# Substitutions in a minibinder against ribosomal protein uL13

The target is large ribosomal subunit protein uL13.

Target sequence: MKTFVTNIKNIKKKWYYIDATNKILGRLSTKISHYLKGKHKIEYTPYIDVGDFIIVINANKIIVTGNKIKNKIYYKHSGYIGGMKKISFQDMILKFPEKIIKIAVKGMLPKGPLGRIMLKKLKIYPSECHNHKAQNPQLLNI

Starting binder, 76 residues: SLEFLIMLFKQIRSQNIDDLADYKRELREVKRARYPDGERKRRRIRLLEDYIIDSKNNIRNFERKIRETEEELRNQ

Predicted starting complex, target first:
Amino acid sequence: MKTFVTNIKNIKKKWYYIDATNKILGRLSTKISHYLKGKHKIEYTPYIDVGDFIIVINANKIIVTGNKIKNKIYYKHSGYIGGMKKISFQDMILKFPEKIIKIAVKGMLPKGPLGRIMLKKLKIYPSECHNHKAQNPQLLNI
Amino acid sequence: SLEFLIMLFKQIRSQNIDDLADYKRELREVKRARYPDGERKRRRIRLLEDYIIDSKNNIRNFERKIRETEEELRNQ
Repeated sequence: MKTFVTNIKNIKKKWYYIDATNKILGRLSTKISHYLKGKHKIEYTPYIDVGDFIIVINANKIIVTGNKIKNKIYYKHSGYIGGMKKISFQDMILKFPEKIIKIAVKGMLPKGPLGRIMLKKLKIYPSECHNHKAQNPQLLNI
Repeated sequence: SLEFLIMLFKQIRSQNIDDLADYKRELREVKRARYPDGERKRRRIRLLEDYIIDSKNNIRNFERKIRETEEELRNQ
């Protein structure tokens, strides 16, 4: 039960980082959205951005479950007769991991300006290197 | 591509359905468990209840996204 009236001036936003290696896309995205909304904080108020910054590293190592689904082949229409290209679902995810995670998380955030502000606090990196050492981000084990 | 987005949304929905079942089971286990610190137990219960709500909302949201994207694909 919340006992606070949240004051925007008093909101302290922390930085966390998450290693996406072997994390399942859907579960990871749900956890990210939880922290971006600030639902882990006692100050949580649905109309105010109290959430934290989330850095995702090793996004290129994210996985999906289900062998049939991850190996499913997609054919791209090339715009000419007989021009079909094939790529697996898993290959599409590995090719654009930042965009894929962002799409998944965006679908879990509020619509409108508040959701856009929350999404801007998500920083995604394909490798282990990120540009936020000065913020001293804390590791989340999820 | 719209076909890829449909599959992505279906994968996310499927994971949230599995997560929902897992969170409900875990909530039952926590409620029956003995904790030395009652506040730690209450915090765990609140967290699991929030995850359950989020999973239900996500399932509903991504079902809508699937339907909308499937309609868009048919209109191309």

All structures and outcomes below are computed predictions, and none has been tested experimentally.

(1) The predicted affinity conferred by S14->E exceeds that of the parent, the starting binder. In helix 1, S14 has no persistent contact with the target, whereas the longer glutamate just reaches target I69. Two hydrogen bonds appear elsewhere, from binder Q15 to target T65 and from binder N58 to target T30, so the benefit may be indirect. This mutant becomes the parent.

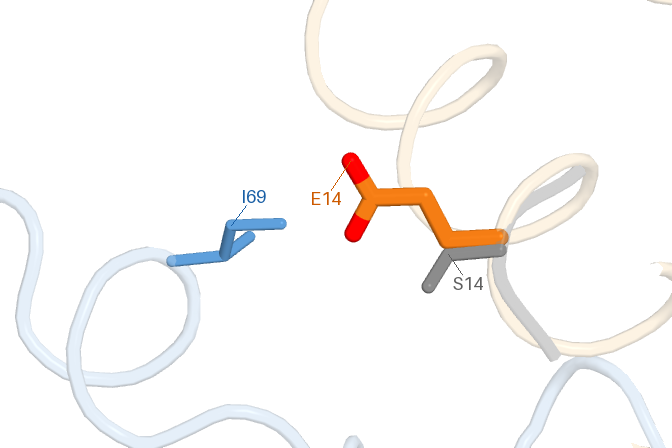
S14->E beside target I69, with the old side chain in gray, the new one in orange and the target in blue. Dashes in these pictures mark polar contacts in a single prediction; a bond that most other predictions lack is treated as absent in the text.

(2) Predicted affinity for the L8->V variant goes down. Both side chains sit against target F89 and I100, but valine is shorter and probably fills this hydrophobic patch less well. Binder N16 and N58 also lose their hydrogen bonds to target T30, and binder Y51 leaves target K31. L8 is retained.

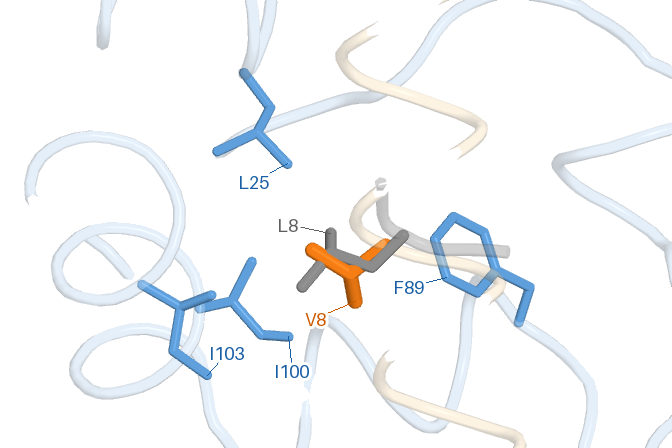
L8->V with target L25, F89, I100 and I103.

(3) Variant Q11->R + Q15->F + N58->Y is modelled as a severely compromised binder. In the parent, Q11 lies against target V64, I69 and F89, Q15 against target I24, G26 and R27, and N58, in helix 2, against target M108. All three also make hydrogen bonds, the glutamines to target T65 and the asparagine to target T30. The mutant cannot be placed reliably on the target, so its contacts are unknown. Three bulkier side chains may crowd the interface, but none can be singled out, and all are discarded.

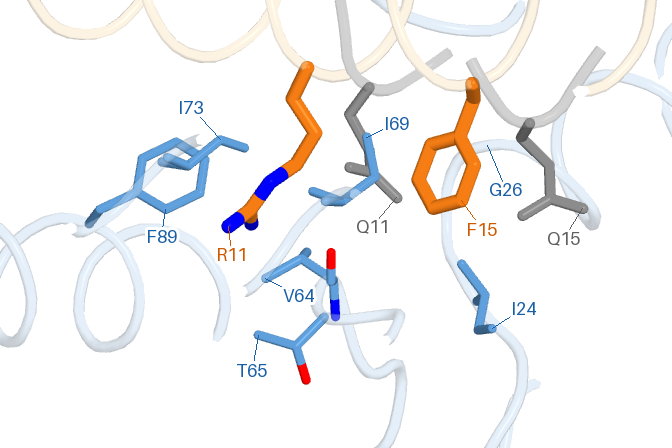
Q11->R and Q15->F with target I24, G26, V64, T65, I69 and F89.

(4) The prediction for E3->A + F9->L is strongly impaired binding. Alanine gives up the slight contact of E3 with target Y74, and leucine only grazes target I103, on which the F9 ring rests. Binder L8 picks up I103, but binder M7, Q15 and N16 lose contacts with target I69, R27 and T30, respectively. Loss of the ring is a plausible cause, although it is not tested alone. The parent stands.

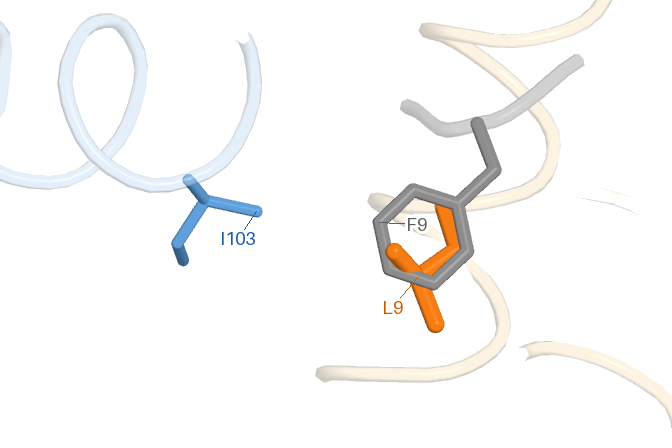
F9->L next to target I103.

(5) With N16->L, the binder is predicted to hold the target more loosely. This helix 1 position trades a hydrogen bond to target T30 for nonpolar contact with target M108. Binder M7 also leaves target K72, and binder Q11 leaves target V64 and I69. The small amide appears to seat the helix better than leucine does, and N16 is kept.

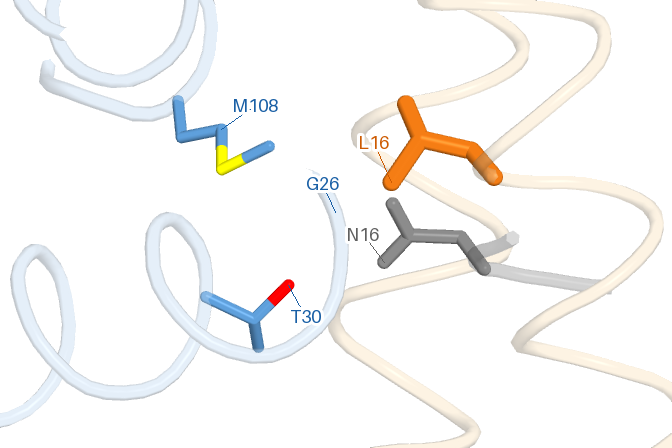
N16->L with target G26, T30 and M108.

(6) The computed affinity conferred by D18->E surpasses that of the parent. The charge is unchanged, but the extra methylene brings a previously unengaged helix 1 position into light contact with target T65. So small a contact hardly explains the gain, and glutamate's greater helix propensity may contribute. E18 is carried forward.

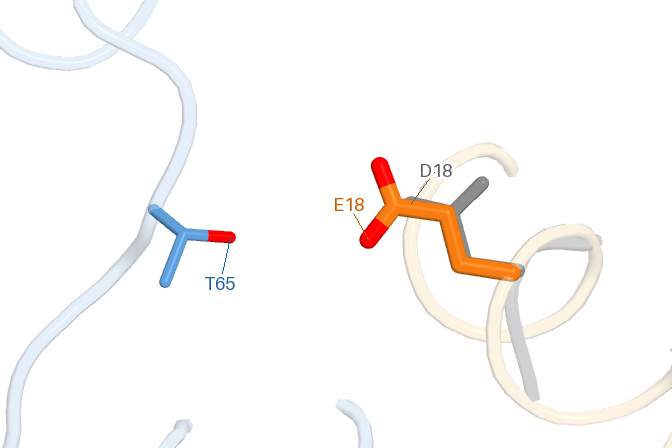
D18->E near target T65.

(7) Predicted affinity for the L5->Q + F9->M variant falls sharply. Both positions face target I103: glutamine loses the marginal contact of L5, and methionine keeps only a trace of that made by F9. Also lost are the contacts of binder M7 with target I69, binder N16 with target T30 and binder D50 with target H34. As in mutant 4, thinner hydrophobic cover over I103 may be responsible. Neither substitution is kept.

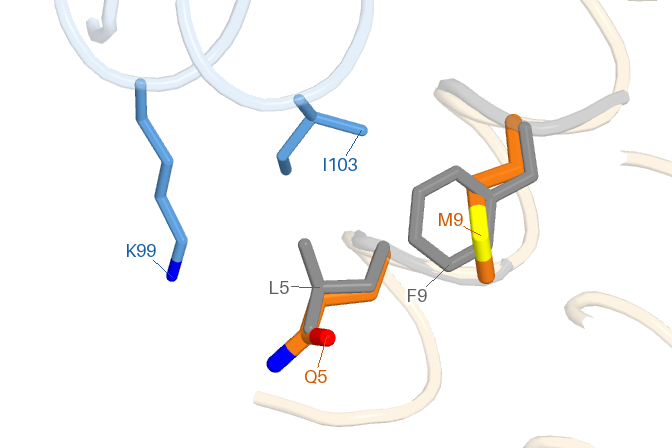
F9->M and L5->Q with target K99 and I103, the old binder superimposed on the new pose.

(8) Variant Q11->N + L47->Q + D54->V behaves in the model as a much weaker binder. In the parent, Q11 meets target V64, I69 and F89, while L47 in helix 2 leans on target H34. D54 hydrogen-bonds to the same histidine and forms salt bridges with target K37 and K39, which valine cannot do. None of the replacements holds a contact, the binder shifts, and its F4 and Q15 lose contacts too. With both helices disturbed, the loss cannot be apportioned. The parent is unchanged.

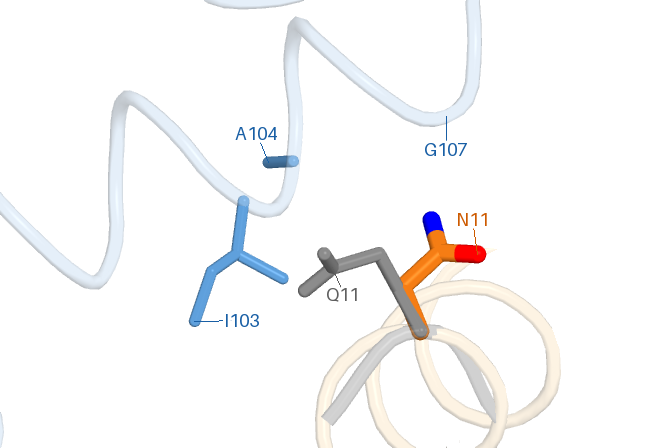
Q11->N with target I103, A104 and G107, the old binder superimposed on the new pose.

(9) Modelling D22->N + F62->Y gives greatly impaired binding. Neutral asparagine at position 22 of helix 1 forfeits the salt bridge to target R27. In helix 2, F62 covers target A104, G107 and M108; tyrosine keeps the last two and hydrogen-bonds to the A104 backbone. Binder Q11 gains a hydrogen bond to the target T65 backbone, while binder D50 and N58 lose target H34 and T30, respectively. The missing charge or a hydroxyl on a largely nonpolar surface could each be costly. Both substitutions are dropped.

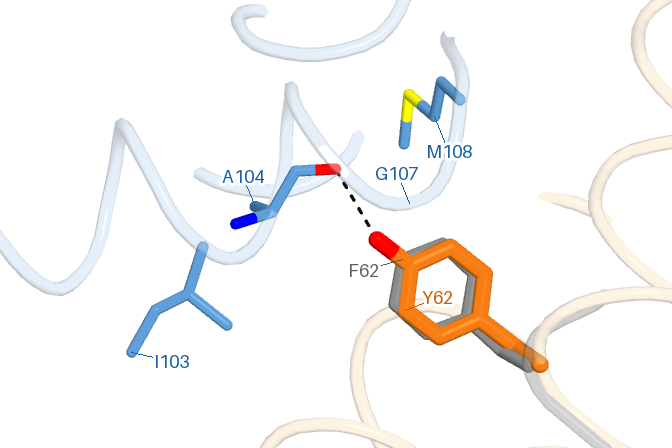
F62->Y against target I103, A104, G107 and M108.

(10) With Q11->L, the binder is expected to grip the target less tightly. Leucine touches the same target residues as glutamine, V64, I69 and F89, but binder M7 loses target Y74 and binder F62 loses target A104. The local contacts do not explain the result, though an unbranched, polar-tipped side chain may fit better beside target T65. Q11 stays.

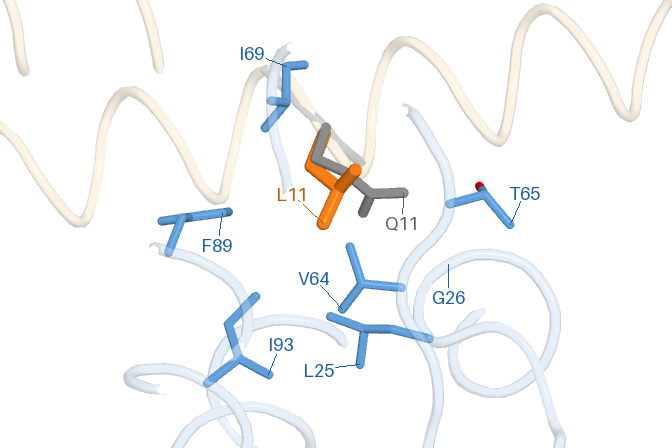
Q11->L among target V64, T65, I69 and F89.

(11) The predicted affinity conferred by M7->R + Q15->D + D19->L is higher than the parent's. Like M7, R7 contacts target Y74 and F89; it gives up target I69, hydrogen-bonds to Y74 and lies against target K72 despite their like charges. D15 keeps target I24 and G26, leaves target R27, and exchanges the hydrogen bond to target T65 for one to the G26 backbone. L19 sacrifices a salt bridge to R27 but spans both R27 and target T30, so nonpolar contact may serve well here. Binder D50 loses target H34. The three helix 1 substitutions are carried forward together, their separate contributions unresolved.

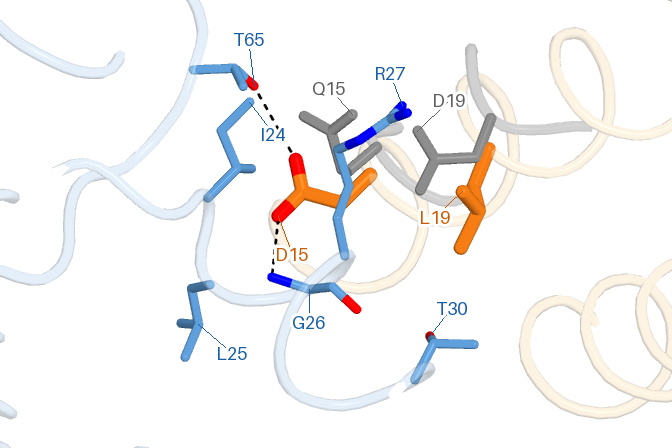
Q15->D and D19->L with target I24, G26, R27, T30 and T65.

(12) Predicted affinity for the R43->H variant stays about the same. Neither side chain at this helix 2 position engages the target persistently, which probably accounts for the indifference. The parent keeps R43.

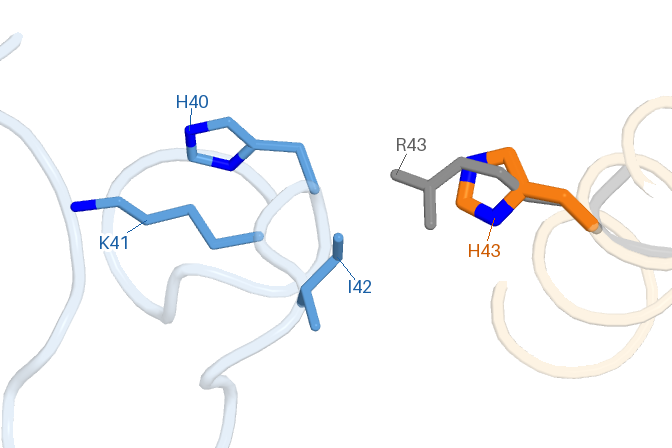
R43->H near target H40, K41 and I42.

(13) Variant E29->R is computed to bind about as well as the parent. This helix 1 position lies away from the target, so even a charge reversal has no partner across the interface. It is not adopted.

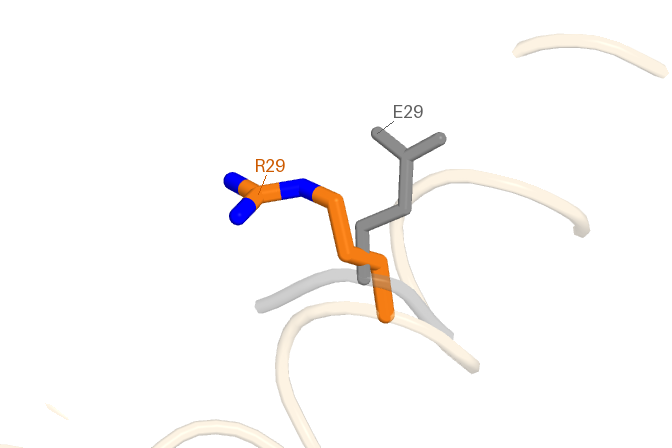
E29->R, with no target residue close enough to be drawn.

(14) The prediction for D15->V is essentially unaltered binding. Valine loses target I24 and the hydrogen bond to the target G26 backbone, but contacts G26 and target R27. Binder E18 gains a salt bridge to R27, while binder Q11 leaves target F89. These changes may offset each other, and the hydrogen bond appears dispensable. D15 remains.

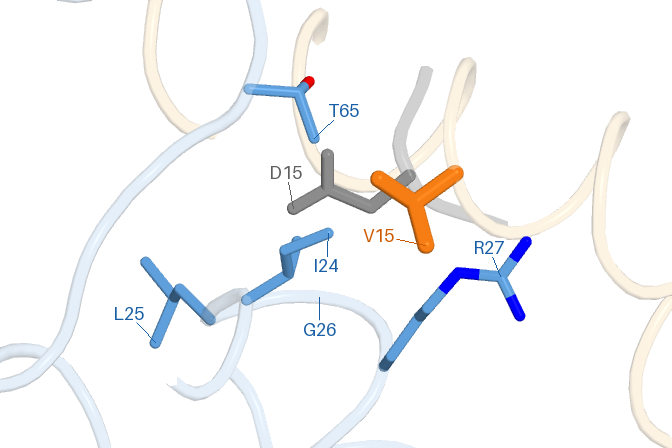
D15->V with target I24, G26, R27 and T65.

(15) With F9->L + Y23->D + L47->Q, the binder is predicted to hold the target far more loosely. Position 9 loses its light contact with target I103, and position 47 its light contacts with target K39 and H40. In helix 1, Y23 rests on target H34, whereas aspartate pairs with target R27 instead. Binder L8 and E18 gain contacts, but binder F4 loses target I93, and binder R7 loses target F89 and its hydrogen bond to target Y74. The new salt bridge apparently cannot offset the removal of three large side chains. The mutant is discarded.

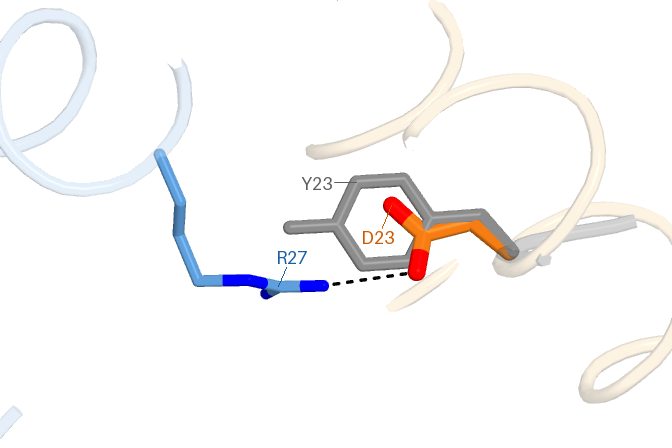
Y23->D with target R27, the old binder superimposed on the new pose.

(16) The modelled affinity conferred by R7->K roughly equals that of the parent. Lysine preserves the charge and the contacts with target K72, Y74 and F89, but not the hydrogen bond to Y74. That bond therefore seems to add little. R7 is retained.

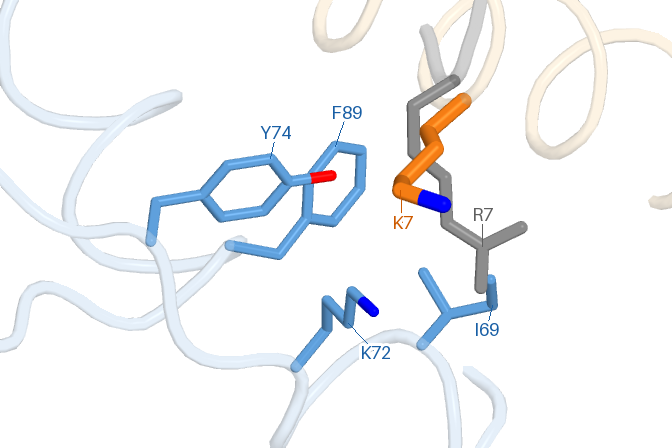
R7->K with target I69, K72, Y74 and F89.

(17) Predicted affinity for the R7->H + I12->V variant is about level with the parent's. Histidine also contacts target K72, Y74 and F89, without the hydrogen bond or the like-charge pairing. In helix 1, I12 touches target A104, whereas valine touches target G26. Binder L8 gains target I103, while binder F4 and Q11 lose target I93 and F89, respectively. Both positions seem tolerant, unless opposing effects cancel. The parent is kept.

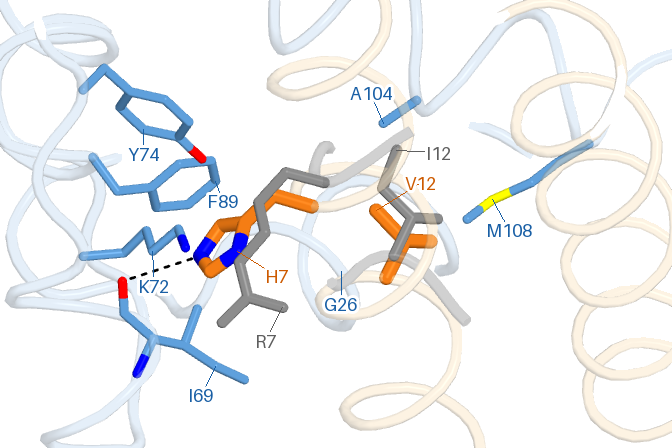
R7->H and I12->V with target G26, K72, Y74, F89 and A104.

(18) Variant D50->A + S55->V is modelled as an improved binder. Before and after substitution, these helix 2 positions only skim the target, 50 at K39 and 55 at T30. The gains lie elsewhere: binder Y23 hydrogen-bonds to target H34, and binder L47 and Y51 settle against target H40 and K39, respectively. Binder R7 is also no longer close to the like charge of target K72. The less polar pair may let helix 2 seat better, though neither substitution is tested alone. Both are kept.

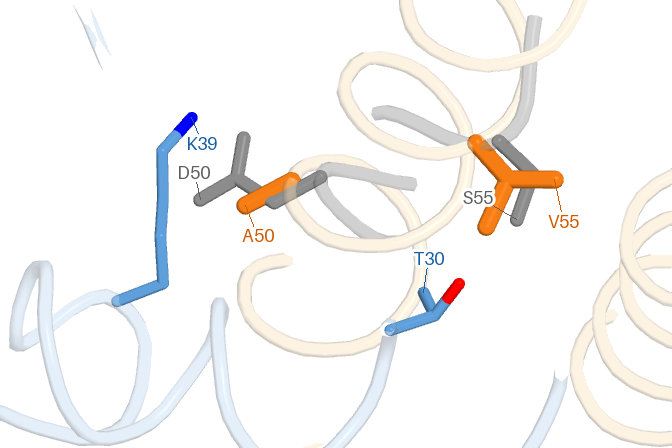
D50->A and S55->V with target T30 and K39.

The best design is mutant 18, which carries M7->R + S14->E + Q15->D + D18->E + D19->L + D50->A + S55->V. Its interface is modelled with confidence, and it is predicted to bind far better than the starting binder.

Final binder: SLEFLIRLFKQIREDNIELLADYKRELREVKRARYPDGERKRRRIRLLEAYIIDVKNNIRNFERKIRETEEELRNQ

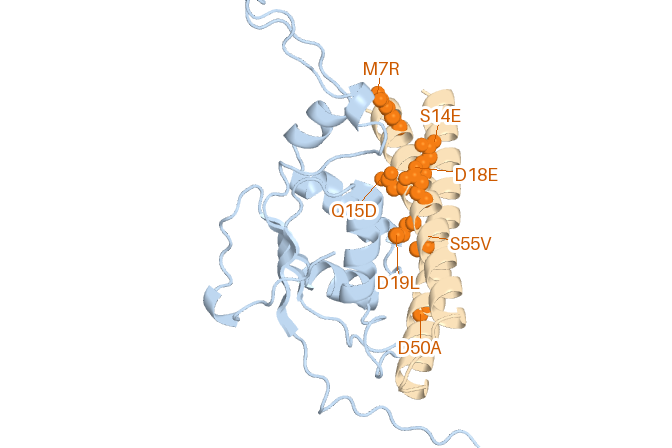
The final complex, with the target in pale blue, the binder in pale orange and side chains that differ from the start as orange spheres.

For this target, the predictions favor large hydrophobic side chains over its nonpolar surfaces. Binder F4 covers target F89, M92, I93 and I100, binder L8 adds to F89 and I100, and binder F62 lies over target A104, G107 and M108. Shortening L8 is unfavorable by itself. Every mutant replacing F9, L47 or F62 fares much worse, though always with other substitutions present.

Polar side chains are favored at particular sites: glutamine at binder position 11 beside target V64 and T65, and asparagine at 16 and 58 to hydrogen-bond with target T30. Leucine at 11 or 16 lowers predicted affinity. The basic target residues are met by binder D22, paired with R27, and binder D54, paired with K37 and K39, while binder Y23 and Y51 engage target H34. Mutants that neutralize either aspartate do poorly, again in combination.

At the margins, the predictions favor glutamate at binder positions 14 and 18, R7, D15 and L19 as a set, and A50 with V55. Position 7 also accepts lysine, position 15 accepts valine, and the changes tried at 29 and 43 make little difference. The main things to avoid are thinning the hydrophobic contacts, adding bulk at 11, 15 and 58 together, and giving up established contacts for a single new hydrogen bond or salt bridge.